Interviewer: How does a binder grip a surface where greasy side chains lie among charges and the polar backbone of a strand? That is the problem on this response regulator from an unclassified Fulvivirgaceae bacterium.

The target, possibly one domain of the protein, is: MMKSILLIDDEDINLFILQNLLRLSKIDADIVFFNTSQKGINYLEDLIAKGAEFPDLILLDIEMPVMNGWDFLEVYKKFQKSYTYGSKVIIFTTSIVEQDMAKAKSYEEVEDFVNKPMTIELLKSIQQEHFVN

The starting nanobody, numbered sequentially along its chain, is: QVQLQESGGGSVQAGGSLKLSCAASGRSFSDDAMGWFRQAPGQDREFVATILSSGLTLYADSVKGRFTISRDNAKNTGYLQMNSLKPEDTAVYYCAAAEGGYSNSGSAVDYWGQGTQVTVSS

In silico complex, binder last:
């Protein structure tokens, strides 16, 4: 069951959209949102320091200023080497560039690459494909 | 030394209004999300509303259309205007602040106030 989502996206309208879609889909999940990759990194570091579990899902945008989603993934790799707790990471972006899709596949940490906008159908598919046994 | 201090709680008849304030100190919160959670006796703490640094507002379904969140960055203060109050709104209301945004979860909250009681009688 998907119960917690970390959204990392420089456009905070996506938080509003995701919250509404969760409600409409009747998915009982909490959202934690950061508009920069660095803030998302800091949050995960704080969870590690507390011995707390990571969120079930990380929705990660690629196109962000200063520290993009690829930079986030390079840091996230280091967390995986040191800790057994992990999230399913889904790249969630407007990019349709085949090079970005291929690069996403090179990261073992990345479960899927999906395009904006989020829809009820996509959200239910993510839950069914990745969070239901 | 960051502190959040709530004020404006109290007792009111159903249908009435209250305005809560959250005075922040220790640093500027203009770049933070500020919001409110509430906890009724025997219940888990629940999300009420948040206002992001961008000005985007988010509300729990139970308060949409009745509550309005706002902030005054010059005063380092957040506000929750509560109209058309119902007995179900009775709870301790907590101010919350975080460098990131949040909607349902308190897990990303960096700072909590001590709470202010709101009691709505029928």
């Amino acid at each position: 069951m998907m119960k917690s989502i970390l959204l990392i996206d420089d456009e905070d309208i996506n938080l509003f959209i995701l919250q509404n879609l969760l409600r409409l889909s009747k998915i009982d999940a909490d959202i934690v949102f950061f508009n920069t990759s660095q803030k998302g990194i800091n949050y995960l570091e704080d969870l590690i320091a507390k011995g707390a579990e990571f969120p079930d899902l990380i929705l990660l945008d690629i196109e962000m200023p200063v520290m993009n989603g690829w930079d986030f993934l390079e840091v996230y790799k280091k967390f995986q080497k040191s800790y057994t707790y992990g999230s399913k990471v889904i790249i969630f972006t407007t990019s349709i560039v085949e090079q970005d899709m291929a690069k996403a596949k090179s990261y073992e940490e990345v479960e899927d690459f999906v395009n904006k906008p989020m829809t009820i159908e996509l959200l239910k598919s993510i839950q069914q494909e990745h969070f239901v046994n | 030394q960051v502190q959040l201090q709530e004020s404006g709680g109290g007792s009111v008849q159903a249908g009435g209004s209250l305005k809560l304030s959250c005075a922040a100190s220790g640093r500027s919160f203009s770049d933070d999300a500020m919001g409110w959670f509430r906890q009724a006796p025997g219940q888990d703490r629940e999300f009420v509303a948040t206002i992001l640094s961008s000005g985007l507002t988010l509300y729990a379904d139970s308060v949409k259309g009745r509550f309005t969140i706002s902030r005054d960055n010059a005063k380092n203060t957040g506000y929750l205007q509560m109209n058309s109050l119902k007995p179900e709104d009775t709870a301790v209301y907590y101010c919350a602040a975080a460098e990131g945004g949040y909607s349902n979860s308190g897990s990303a909250v960096d700072y909590w106030g001590q709470g202010t009681q709101v009691t709505v009688s029928s």

Designer: Every structure and outcome here is computed, and none is measured. Initially, the binder's CDR2 loop lies against the target helix bearing Asp12, Leu15 and Phe16, while CDR3 meets the strand around Phe33. Each variant is compared with the working design, the best so far.

Interviewer: Does mutating the binder's leucine 52 to tryptophan, in CDR2, reduce affinity?

Designer: Yes, it is predicted to. Leucine rests against the target's Asp12 and Leu15. Tryptophan also reaches Phe16, but the pose shifts. CDR3 gains backbone hydrogen bonds while the binder's Ser54 and Leu56 lose Asp12, suggesting that the large ring displaces its neighbours.

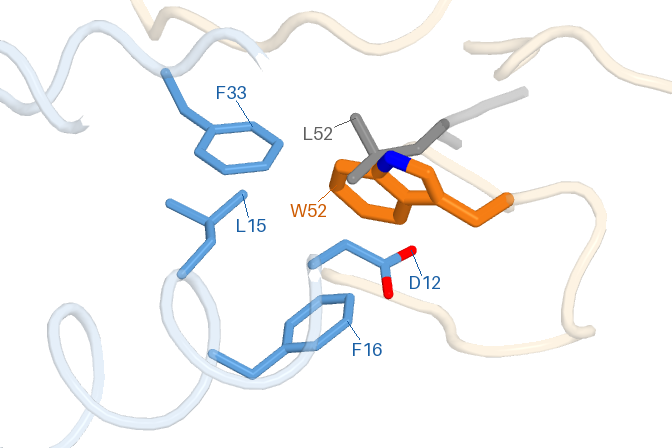
Leucine 52 to tryptophan near Asp12, Leu15, Phe16 and Phe33, with the old side chain gray, the new one orange and target residues blue. Each close-up shows one of several predicted models, with close polar atoms joined by dashes; the text follows the consensus of the predictions, so the two can differ.

Interviewer: Would glycine 100 to proline, in CDR3, make the binder better?

Designer: Probably not; it looks far worse. Glycine only grazes the target's Phe33 and Phe34, and proline yields no reliable pose. The loop may need glycine's flexibility or its lack of bulk.

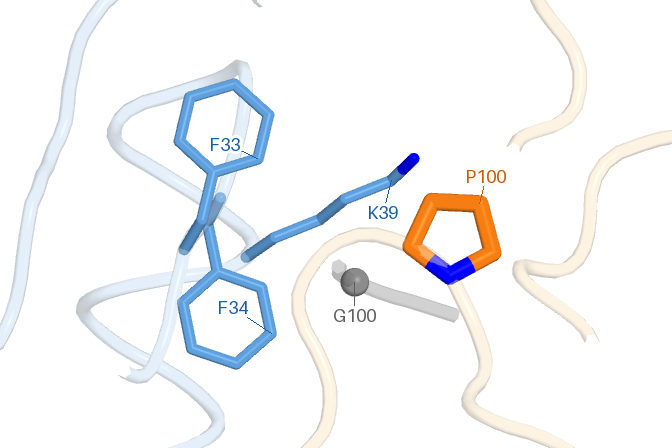
Glycine 100 to proline, overlaid on the earlier pose, with the target's Phe33, Phe34 and Lys39.

Interviewer: Would leucine 58 to lysine, in CDR2, bind better or worse?

Designer: Far worse, by prediction. Leucine covers the target's Leu15 and Phe16, whereas lysine leaves the complex uncertain. Burying a charge against that greasy patch is probably costly.

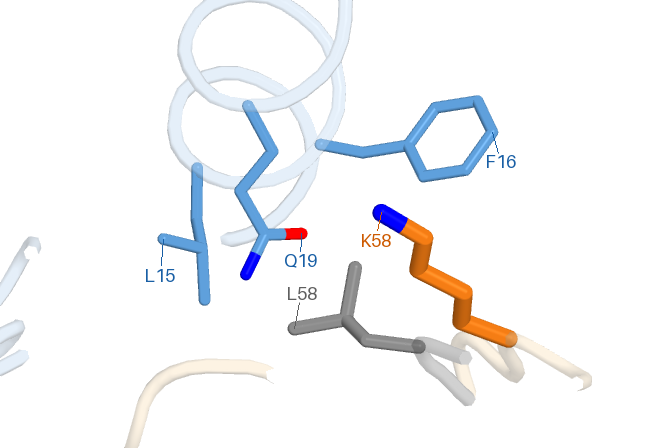
Leucine 58 to lysine beside the target's Leu15, Phe16 and Gln19.

Interviewer: Does serine 103 to lysine, in CDR3, reduce affinity?

Designer: Yes, the predicted drop is large. Serine sits against the target's Gln19, and with lysine no convincing pose emerges. A long, positive side chain may be hard to accommodate here.

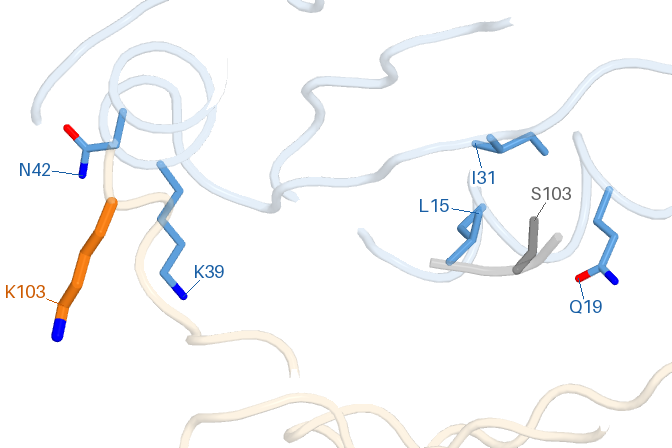
Serine 103 to lysine, overlaid on the earlier pose, with the target's Leu15, Gln19, Ile31, Lys39 and Asn42.

Interviewer: Would asparagine 104 to serine, next door, improve the binder?

Designer: Probably, yes, and it joins the working design. Asparagine touches the target's Asp30 and hydrogen-bonds to Ala29's backbone. Serine instead bonds to Ile31's backbone through both its side chain and its own backbone. The binder's Tyr102 takes over from Gly101 in pairing with Phe33 and also meets Leu15, while Gly100 pairs with Asn35. Contacts with Gln19 and Val32 are lost, but the shorter residue seems to let CDR3 align with the strand.

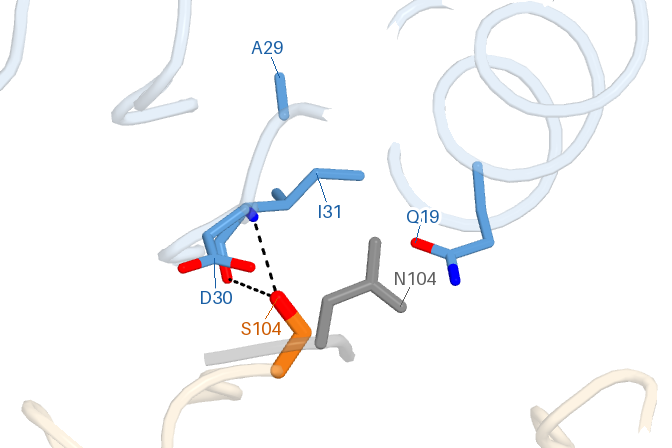
Asparagine 104 to serine near the target's Gln19, Ala29, Asp30 and Ile31.

Interviewer: Would serine 103 to arginine bind better or worse than that?

Designer: It is predicted to be far worse. Serine now just brushes the target's Ile31 and Val32. Arginine lies against Val32 and Phe34, and the binder's Asp31 gains a salt bridge to the target's Lys39. However, the Gly100 bond to Asn35 disappears, along with contacts to Gln19 and Tyr43. As with lysine, a long cation appears to unsettle the loop.

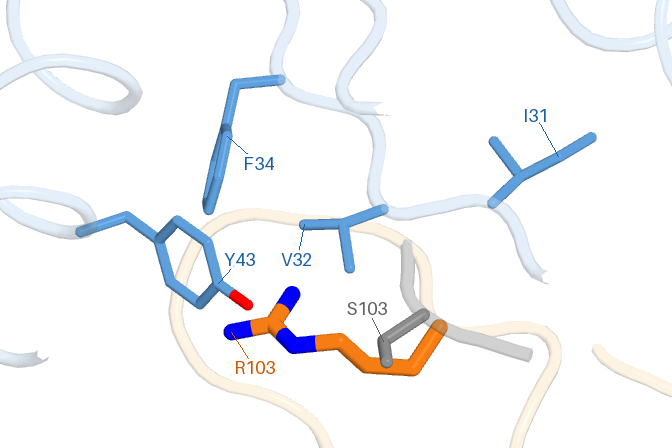
Serine 103 to arginine with the target's Ile31, Val32, Phe34 and Tyr43.

Interviewer: Does glycine 100 to methionine reduce affinity?

Designer: Yes, sharply, in the prediction. Glycine now pairs with the backbone of the target's Asn35, and methionine gives no dependable pose. Together with proline, this suggests little room for a side chain, or a backbone shape that favors glycine.

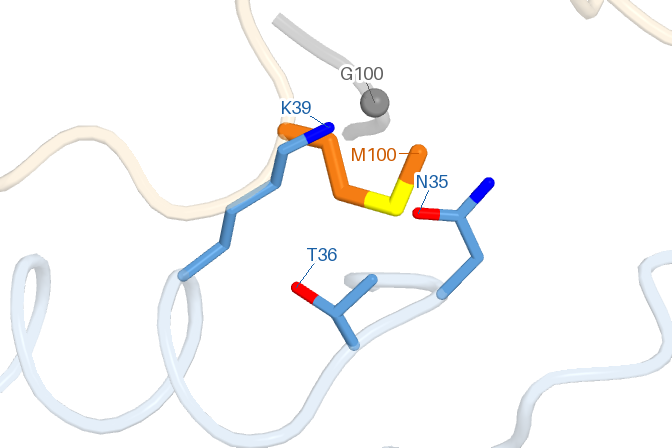
Glycine 100 to methionine, overlaid on the earlier pose, with the target's Asn35, Thr36 and Lys39.

Interviewer: Would serine 53 to phenylalanine, in CDR2, make the binder better?

Designer: Probably, yes, so it is carried forward. Serine has no lasting target contact. Phenylalanine nestles against the target's Asp12, Phe33 and Asn35, and the backbones of binder residues 53 and 54 now hydrogen-bond to Asp12. Although the binder's Ser107 loses a bond to Tyr43, the ring plausibly helps seat CDR2 around the aspartate.

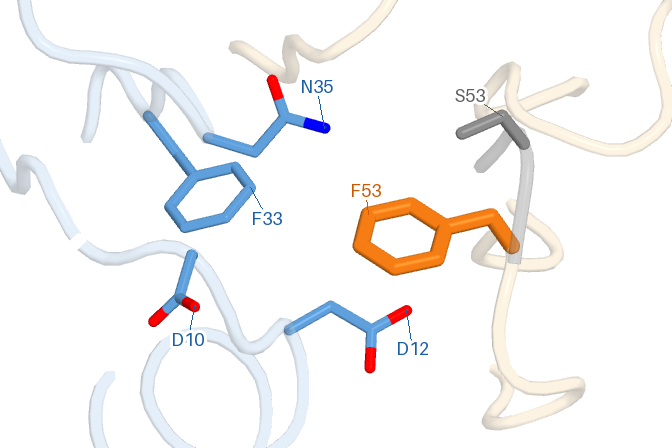
Serine 53 to phenylalanine among the target's Asp10, Asp12, Phe33 and Asn35.

Interviewer: Would tyrosine 102 to histidine, in CDR3, bind better or worse?

Designer: Far worse, as modelled. Tyrosine leans on the target's Leu15 and Phe33 while pairing with Phe33's backbone. With histidine, the pose cannot be trusted. Its smaller, more polar ring probably covers this hydrophobic spot between helix and strand poorly.

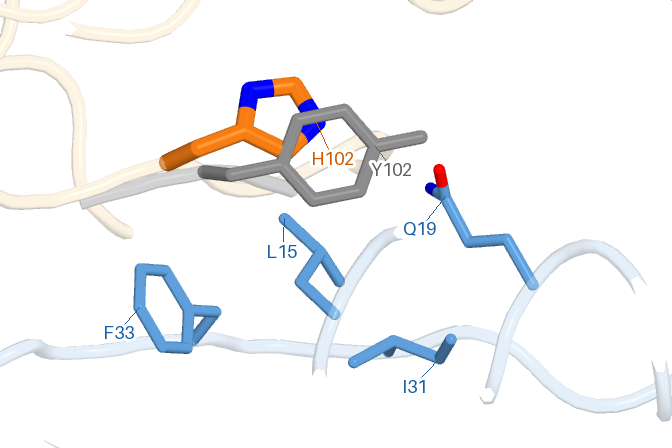
Tyrosine 102 to histidine near the target's Leu15, Gln19, Ile31 and Phe33.

Interviewer: Does alanine 98 to tyrosine, early in CDR3, reduce affinity?

Designer: No, predicted affinity rises greatly, and the working design takes it on. Neither residue steadily touches the target. The binder's Tyr102 gains a hydrogen bond to Gln19, while Phe53 loses Asn35 and Ser103 loses Val32. These contacts hardly explain so large a gain, though the ring may brace CDR3 from within.

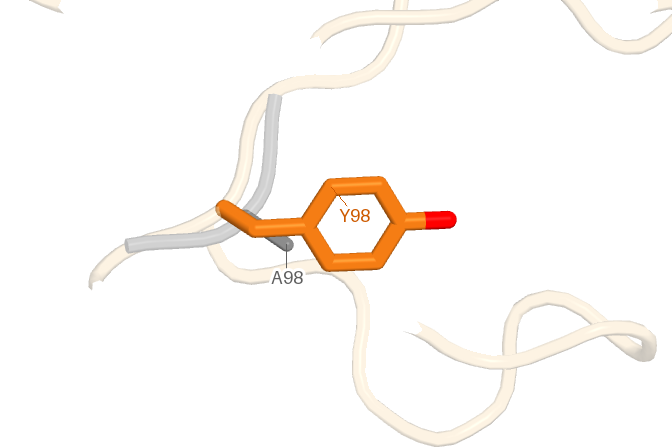
Alanine 98 to tyrosine, with no target residue close enough to draw.

Interviewer: Would leucine 52 to phenylalanine be an improvement?

Designer: Probably not; it looks far worse. Both residues touch the target's Asp12 and Leu15, but the backbone bonds from binder residues 53 and 54 to Asp12 vanish, as does Tyr102's bond to Gln19. The rigid ring may pry the loop away.

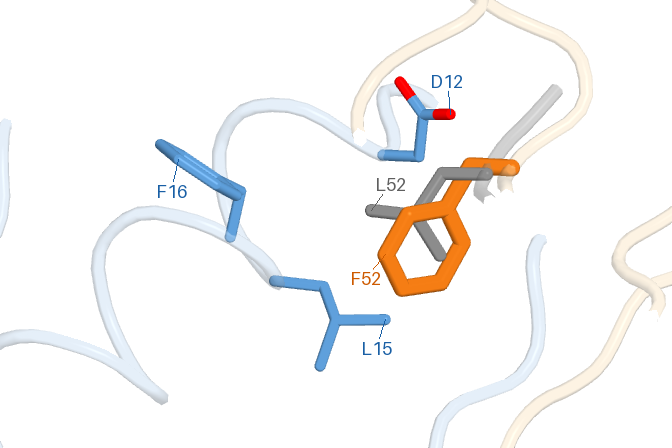
Leucine 52 to phenylalanine beside the target's Asp12, Leu15 and Phe16.

Interviewer: Would leucine 52 to glutamate bind better or worse?

Designer: It is expected to be far worse. Glutamate gives up the target's Leu15 and puts a negative charge beside Asp12, and the binder's Phe53 loses its backbone bond there. Repulsion probably compounds the loss of a hydrophobic fit.

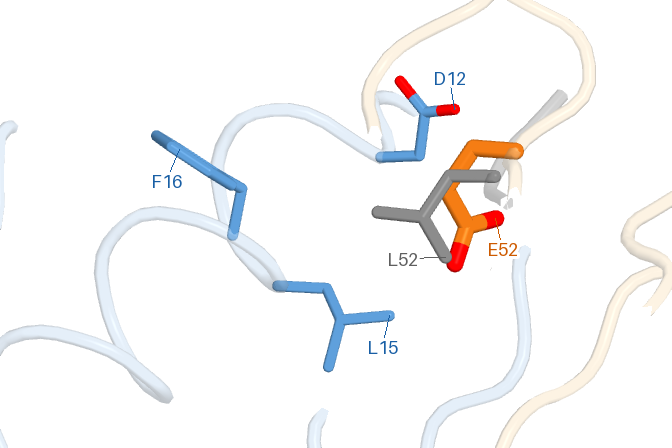
Leucine 52 to glutamate beside the target's Asp12, Leu15 and Phe16.

Interviewer: Does serine 54 to glutamine, in CDR2, reduce affinity?

Designer: Yes, computed affinity falls. Serine bonds to the target's Asp12 through both backbone and hydroxyl. Glutamine keeps the backbone bond, but its side chain merely rests there. Neighbours gain some packing, while the binder's Ser104 loses a bond to Asp30. A short hydroxyl seems better placed for the carboxylate.

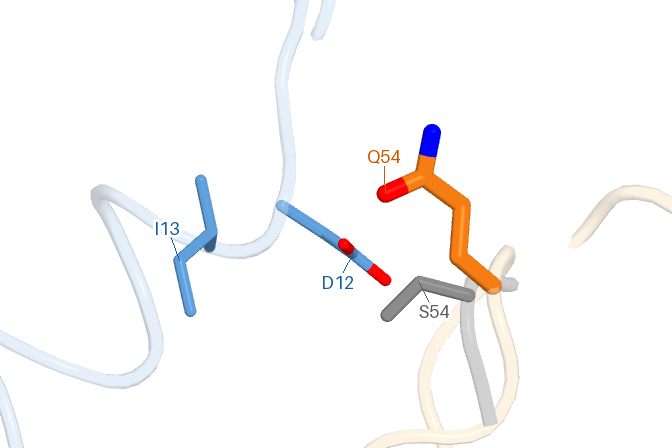
Serine 54 to glutamine next to the target's Asp12 and Ile13.

Interviewer: Would tyrosine 59 to threonine, at the end of CDR2, make the binder better?

Designer: Probably not; it looks unchanged, and tyrosine stays. Neither residue makes a persistent target contact, which may explain the tolerance.

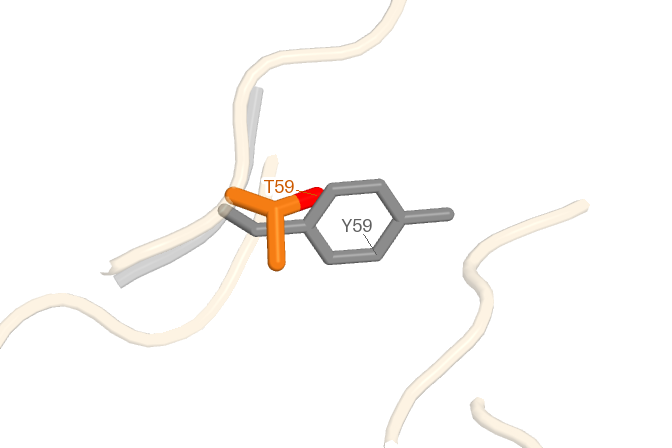
Tyrosine 59 to threonine, with no target residue near enough to show.

Interviewer: Would leucine 52 to isoleucine bind better or worse?

Designer: Far worse, the prediction says. Isoleucine still touches the target's Asp12 and Leu15. Some packing appears elsewhere and the binder's Ser104 loses its bond to Asp30, which scarcely accounts for the drop. With aromatic, acidic and differently branched replacements all faring worse, leucine's exact shape appears to matter.

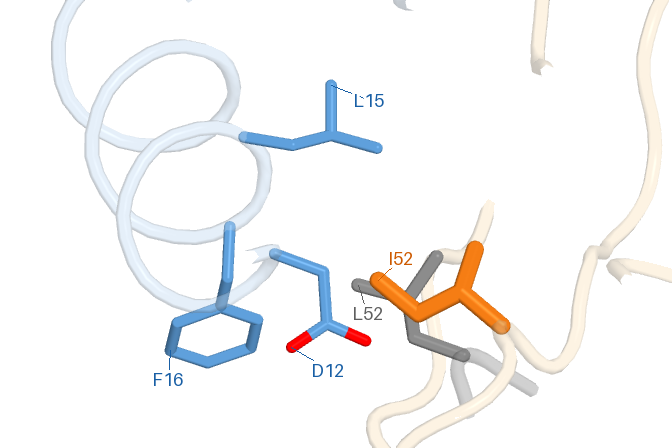
Leucine 52 to isoleucine beside the target's Asp12, Leu15 and Phe16.

Interviewer: Which design comes out best overall?

Designer: The one combining asparagine 104 to serine, serine 53 to phenylalanine and alanine 98 to tyrosine. It is predicted to bind far better than the start, with a confidently modelled interface.

Its sequence is: QVQLQESGGGSVQAGGSLKLSCAASGRSFSDDAMGWFRQAPGQDREFVATILFSGLTLYADSVKGRFTISRDNAKNTGYLQMNSLKPEDTAVYYCAAYEGGYSSSGSAVDYWGQGTQVTVSS

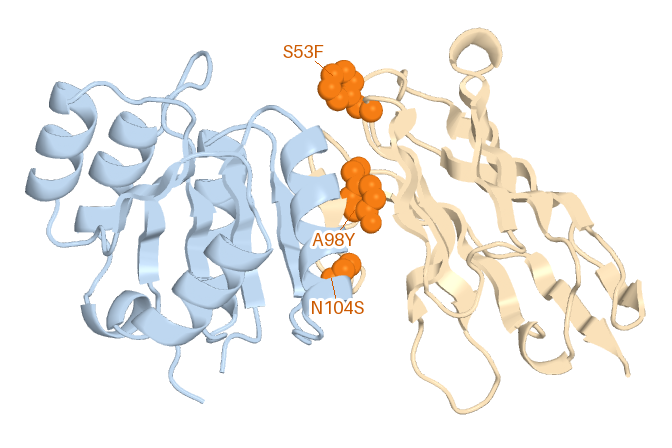
The final complex, with the target pale blue, the binder pale orange and the side chains that differ from the start as orange spheres.

Interviewer: What does this target want from a binder?

Designer: Along the target's helix, the predictions favor leucines at binder positions 52 and 58, covering Leu15 and Phe16 respectively. Asp12 is held by Ser54's hydroxyl and the backbones of residues 53 and 54. Phenylalanine is favored at 53, although its ring contacts do not persist in the final model. The binder's Asp61 forms a salt bridge with Arg23, but no variant tests it.

Along the strand, they favor backbone pairing: the binder's Gly100 with Asn35, Tyr102 with Phe33 and Ser104 with Ile31. That calls for glycine at 100, a large aromatic at 102 that also reaches Leu15 and Gln19, and a small hydroxyl at 104, with tyrosine at 98 apparently helping indirectly.

They disfavor reshaping Leu52, adding a side chain at 100, lengthening Ser54, and placing histidine at 102, lysine at 58 or a long positive residue at 103.